# Editing a minibinder against General stress protein 14

A proline, its rigid ring perched where a loop meets a helix, is the landmark of this site on bacterial General stress protein 14.

Target sequence: MANILIVSAHPRLEVDSVANKTIVEELSKLLPNAEVDRLDELYPDYVIDVSGEQAKLRNADVIVLQYPLWWYGWPALLQKWVEDVFVRGFSHGSTGNALRGKKLVVSVTTGAPEAYYGADSVDINALLTPVTATCSLTGMEYVGALCLYGVSYANRSDEALLADMVSRSRDHAGRVAELVAHL

Starting minibinder, 91 residues: SASGASSGVPADVPVTPEQLEAVRRRLEETTRQVDALRERLGDDAPIEAHHMLKLLQRMRVAFREHGKNARVLISLISALAWIEQWLEEQQ

A model of the two together, with the target as the first chain:
């Protein structure tokens, strides 16, 4: 029975949290034994409880990063969490093997529709290279990424678009939970 | 906080001619606005304008070929809202 840690890094903006909030809520229902780590609720001031976060990571066999793709990367809160928590002696270095062998799954949302990422434009897989490099350094197994496209702030002001975004977010959470259940 | 105006197309309800015509007009107008922005700004036009025009062309094809499918139409409306917000930010 794998210990699952879901790290939710969506900043606490009322409108920008619809898809990520829905995904995290649905994942907690589908994976009732998973630990849900809501960084935006815990650390609104960006002051990370490093030892506490490290304890969660030590306990986990599978780590799910749940975040929106902002400025072609993960949000500042998730970056701060990695910078503060993934220190030499914990995540890397000669005595830092706490993450070795753990499995990492990326669950990312985008504002842009999937077609925006086609040929001759932005390569979504290239944008994930920092994640795979982090896994390589820390000894984590990068399992892969599941992307939910086209869930933007612009969609929340229309009732049908909002309902569609919620429905697709739940379906996405189902895909993430199914992937994680086979690890 | 949704306004009284709705472009919503339920995924399981037949698409009406009114809904089709509204989306057709939005696709045409949004394309004209991105083109006008690119023309007005010349060398200062954001690179995204090129990407938006490519996206809009794919959307016009999808609309022509599959616009009566409610799932396709909802996806087009969602993408239009995204592009239109981008356009507003260019003002």
């Amino acid at each position: 029975m794998a210990n699952i840690l879901i790290v939710s890094a969506h900043p606490r903006l009322e409108v920008d949290s619809v898809a990520n909030k829905t995904i995290v809520e649905e994942l907690s229902k589908l994976l009732p034994n998973a630990e849900v780590d809501r960084l935006d609720e815990l650390y609104p001031d960006y002051v990370i409880d490093v030892s506490g976060e490290q304890a969660k990571l030590r306990n986990a066999d599978v780590i799910v990063l749940q975040y929106p793709l902002w400025w072609y990367g993960w949000p500042a809160l998730l970056q701060k969490w990695v910078e503060d928590v993934f220190v030499r002696g914990f995540s890397h270095g000669s005595t830092g093997n706490a993450l070795r062998g753990k499995k990492l799954v990326v669950s990312v949302t985008t504002g842009a529709p999937e077609a925006y990422y086609g040929a001759d434009s932005v390569d979504i897989n290239a944008l994930l290279t920092p994640v795979t490099a982090t896994c390589s350094l820390t000894g984590m197994e990068y399992v892969g990424a599941l992307c939910l496209y086209g869930v933007s702030y612009a969609n929340r002001s229309d009732e049908a678009l909002l309902a569609d975004m919620v429905s697709r977010s739940r379906d996405h959470a189902g895909r993430v939970a199914e992937l994680v259940a086979h690890l | 906080s949704a306004s009284g105006a709705s472009s919503g197309v339920p995924a399981d309800v037949p698409v009406t001619p009114e809904q089709l015509e509204a989306v057709r007009r939005r696709l045409e107008e949004t394309t004209r606005q991105v083109d006008a922005l690119r023309e007005r700004l010349g060398d200062d036009a954001p690179i995204e304008a090129h990407h938006m025009l490519k996206l809009l062309q794919r959307m016009r094809v999808a609309f022509r070929e599959h616009g009566k499918n409610a799932r396709v139409l909802i996806s087009l409306i969602s993408a239009l809202a995204w592009i239109e917000q981008w356009l507003e930010e260019q003002q």

That proline is the target's P113. All structures and outcomes here are computed, and none has been checked by experiment. Every edit is to the binder, and each mutant is made from, and compared with, the best design so far.

## S6N

Q: Does S6N make the binder stick better to the target?

A: No, predicted binding stays roughly where it was. Neither version has a reliable pose, so contacts say nothing about this loop position. The starting design stays.

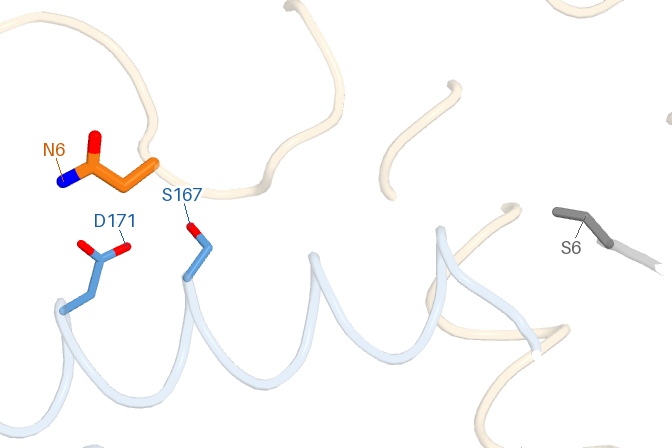
S6N near target S167 and D171, with the old binder overlaid on the new pose, the old side chain gray, the new orange and target residues blue. Here and below, any dashes link polar atoms that lie close in one sampled model; some don't hold up in repeat predictions, and the text doesn't count them.

## R71Y

Q: If R71Y goes into the binder, is the complex more or less stable?

A: Less stable, by prediction. Helix 3 trades a positive charge for an aromatic ring, but with both poses uncertain, the cause is unclear. R71 stays.

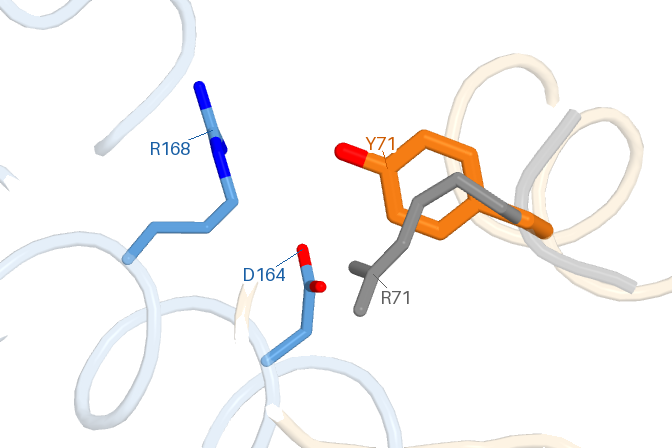
R71Y beside target D164 and R168.

## S3M

Q: How is binding affected by S3M?

A: It isn't really, as modelled. The flexible methionine in the binder's loop finds no lasting contact with the target and is not kept.

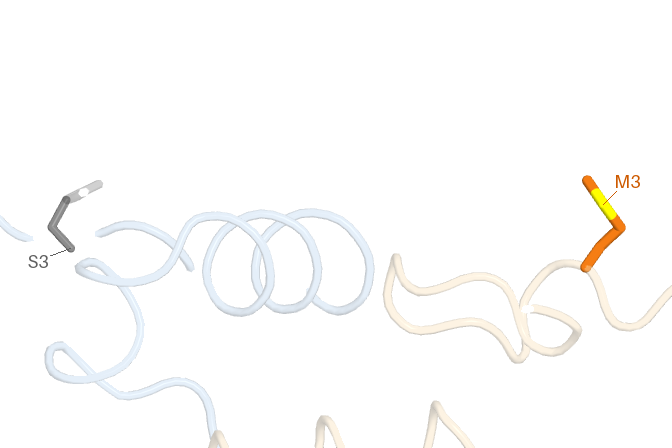
S3M, with the old binder overlaid on the new pose and no target residue near enough to draw.

## M52L and L55K

Q: Do M52L and L55K help the binder stick?

A: No, they make predicted binding worse. Helix 2 swaps one hydrophobic residue for another and gains a charge, but no dependable pose shows which matters. Both are dropped.

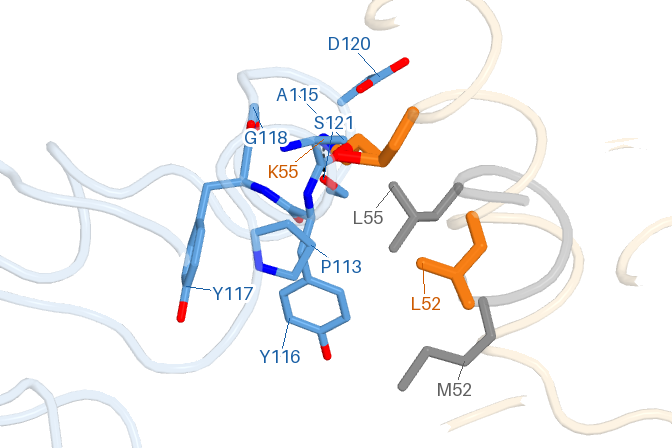
M52L and L55K near target P113, A115, Y116 and D120.

## R71A and S78N

Q: With R71A and S78N, is the complex more or less stable?

A: It is predicted to be less stable. Helix 3 loses a long, charged side chain and enlarges a polar one. The binder's placement remains too uncertain to explain the result, and neither edit stays.

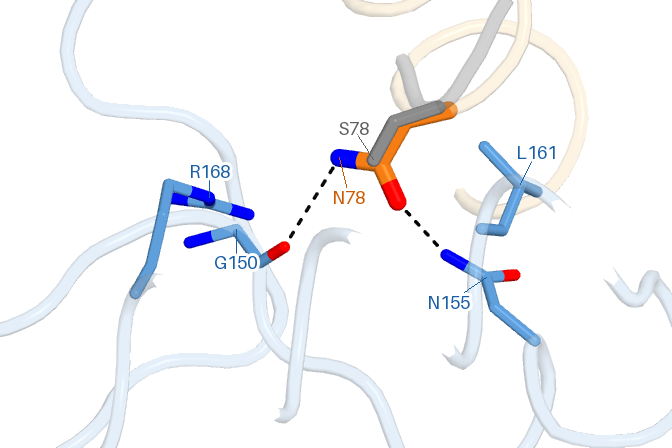
S78N among target G150, N155, L161 and R168.

## M52W and L55M

Q: How do M52W and L55M affect binding?

A: Negatively, in the prediction. Helix 2 receives a bulky ring and an unbranched hydrophobic chain, again without trustworthy contacts to interpret. The start remains the best design so far.

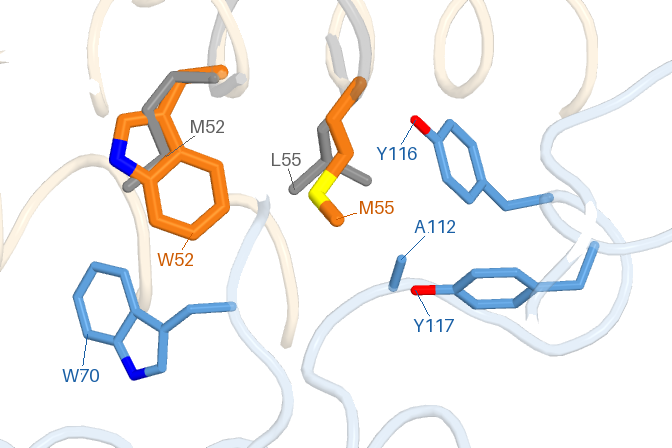
M52W and L55M near target W70, A112, Y116 and Y117, with the old binder overlaid on the new pose.

## S3W

Q: Does S3W give the binder a better grip?

A: Yes, predicted binding improves greatly. Where the start has no reliable pose, W3 in the binder's loop now rests against target P113 and A115. Its broad, rigid ring probably covers these small nonpolar residues in a way serine and flexible methionine cannot. S3W is carried forward.

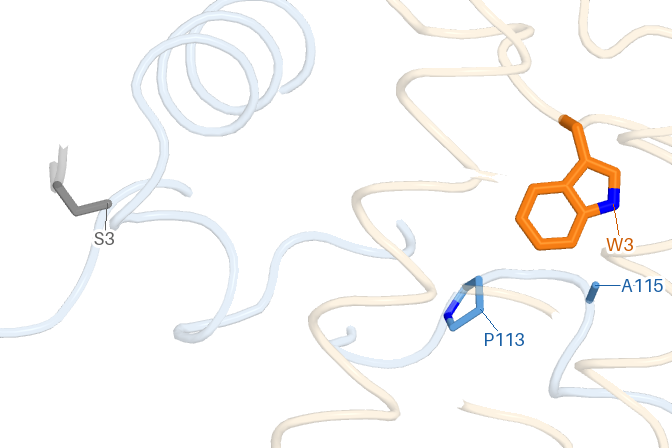
S3W beside target P113 and A115, with the old binder overlaid on the new pose.

## S6N and R58K

Q: Do S6N and R58K leave the complex more or less stable?

A: More stable, as computed. In the loop, S6's hydrogen bond to target R168 gives way to N6 grazing R168, D171 and R175. On helix 2, K58 keeps arginine's hydrogen bond to the target's A115 backbone, loses the salt bridge to D120 and packs against A115. That packing may help, and S6N alone changed little in the starting design, but K58 is never tested separately. Both edits are kept.

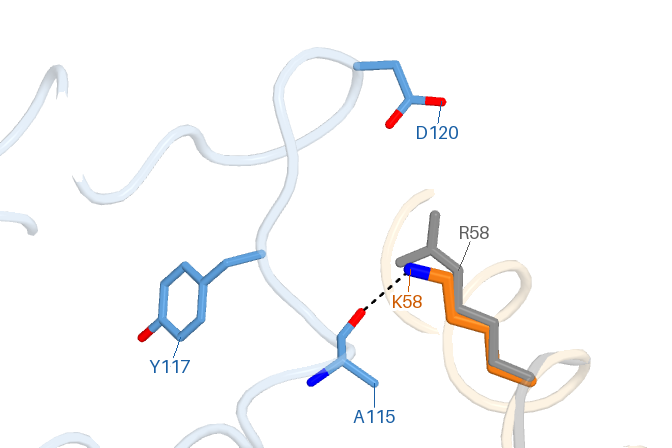
R58K with target A115, Y117 and D120.

## A79H and W82Y

Q: What do A79H and W82Y do to binding?

A: They weaken it sharply in the prediction. On helix 3, A79 lies against target P113, and W82 covers G111, A112, P113 and Y116. The mutant has no dependable pose. Histidine may crowd the proline, or tyrosine may cover too little of the patch. Both are discarded.

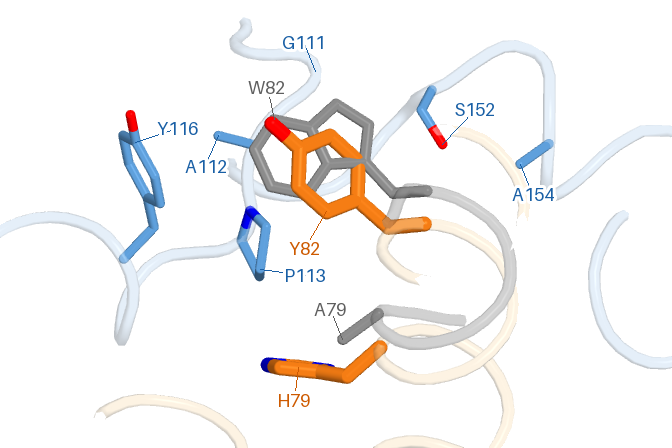
A79H and W82Y near target G111, A112, P113 and Y116.

## S78E and W82F

Q: Does the binder stick better with S78E and W82F?

A: No, predicted binding is far worse. S78's hydrogen bond to target N155 goes. E78 instead meets L161 and forms a salt bridge with R168, but sits near the similarly charged D164. F82 retains target G111, A112 and P113 while exchanging Y116 for S152. Binder I74 also loses target A160, and binder Q85 loses its hydrogen bond to the A154 backbone. Repulsion and the smaller ring could both contribute, and neither edit stays.

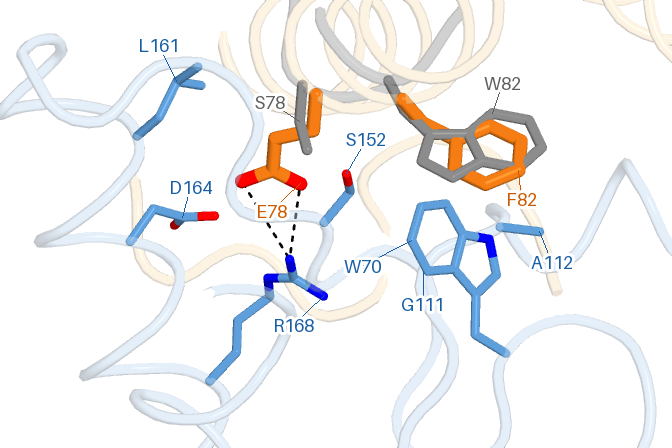
S78E and W82F with target G111, A112, S152, L161, D164 and R168.

## H51R and I77R

Q: If H51R and I77R go in, is the complex more or less stable?

A: More stable, by prediction. On helix 3, R77 preserves isoleucine's packing against target L161 and adds a salt bridge to D158, a plausible use of arginine's long stem and charged tip. On helix 2, R51 keeps histidine's contact with target Y116 but loses S121. Binder N6 now settles against target R168, while binder K54 loses a hydrogen bond to the D120 backbone. Both edits are carried forward, their separate contributions unknown.

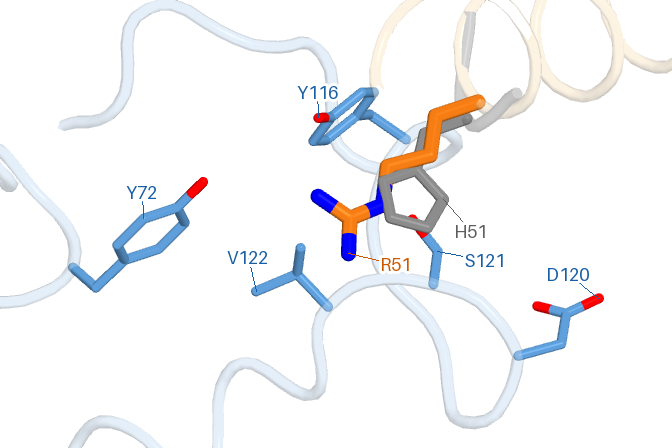
H51R among target Y72, Y116, D120, S121 and V122.

## R51L and W82N

Q: How is binding affected by R51L and W82N?

A: Very negatively, as modelled. R51 and W82 both lean on target Y116, and the mutant can no longer be placed reliably. Small, polar asparagine probably cannot replace tryptophan over the proline patch, though R51L may share the blame. Both are dropped.

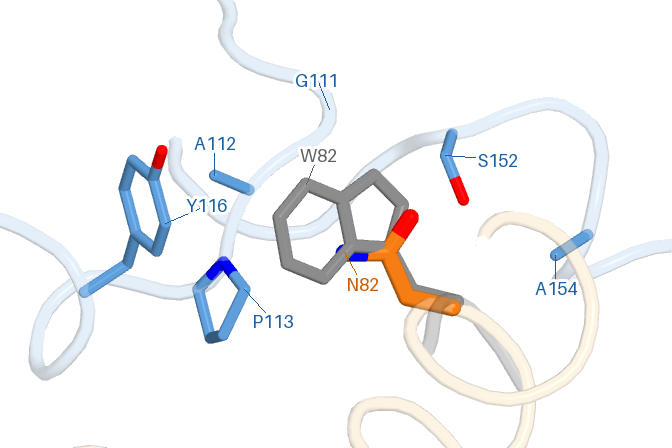
W82N near target G111, A112, P113 and Y116, with the mutant overlaid on the earlier design's pose.

## R77Y

Q: Does R77Y tighten the binder's hold?

A: No, it makes predicted binding worse. Tyrosine loses the salt bridge to target D158 and only brushes L161, although binder W82 gains contact with target S152. Since isoleucine also lacks that bridge, positive charge seems useful here. R77 stays.

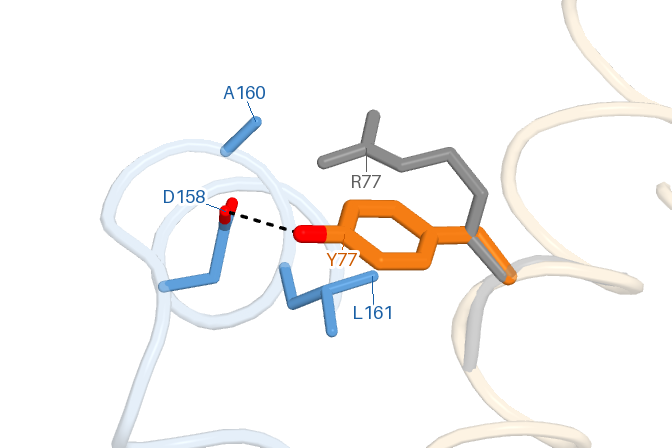
R77Y beside target D158, A160 and L161.

## V9H

Q: Is the complex more or less stable with V9H?

A: Less stable, as computed. V9 only grazes target D164, and H9 has no consistent partner. Nearby, binder S7 and G8 lose their hydrogen bonds to D164, and binder N6 loses its packing against target R168. Binder A2 gains contact with target E114, suggesting that the loop shifts. V9 stays.

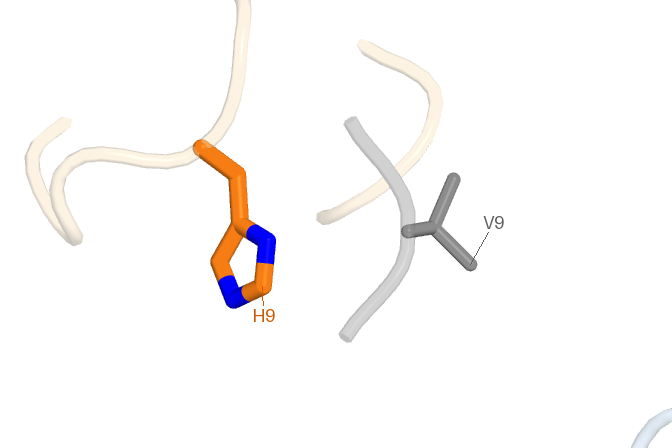
V9H, with the old binder overlaid on the new pose and no target residue within drawing range.

## L55Y and R77G

Q: How does binding respond to L55Y and R77G?

A: It is predicted to fall steeply. L55 nestles against target P113, A115 and Y116, and R77 engages target D158 and L161, whereas the mutant's pose is uncertain. Tyrosine may be too bulky, while glycine removes the charged side chain and may loosen helix 3. Neither is kept.

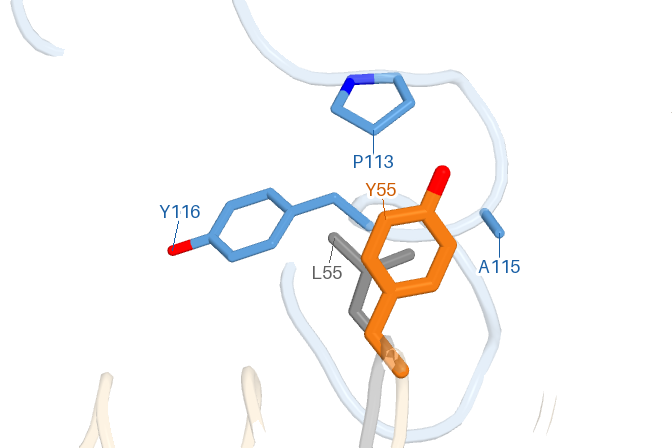
L55Y with target P113, A115 and Y116.

## What this target wants

The best design overall carries S3W, S6N, H51R, R58K and I77R. It ranks far above the start, with a confidently predicted interface.

Final sequence: SAWGANSGVPADVPVTPEQLEAVRRRLEETTRQVDALRERLGDDAPIEAHRMLKLLQKMRVAFREHGKNARVLISLRSALAWIEQWLEEQQ

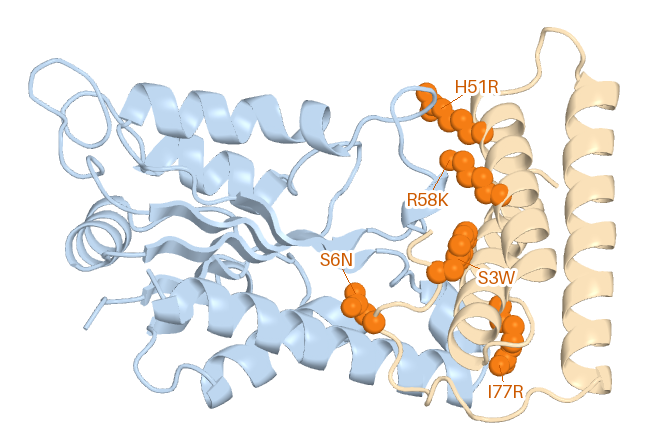
The whole final complex, with the target pale blue, the binder pale orange and side chains that differ from the start as orange spheres.

The predictions favor nonpolar cover around target P113, A115 and Y116: tryptophans at binder positions 3 and 82, leucine at 55 and a small alanine at 79. W3 has the clearest support, since the others change only in paired edits. At the rim, binder R51, K54 and K58 extend long, basic side chains to target Y116, D120 and A115, respectively.

Along helix 3, the favored design sets hydrophobic I74 against target A160 and L161, positive R77 by D158, small polar S78 by N155, and A81 and Q85 against A154. In the binder's loop, N6 hydrogen-bonds to target R175, and S7 and G8 to D164.

The predictions argue against tyrosine at binder position 77 and histidine at 9, where even a residue that hardly meets the target appears to support its neighbors' bonds. More tentatively, they discourage shrinking W82, adding bulk at 55 or 79, and placing an acid at 78, close to the target's D164.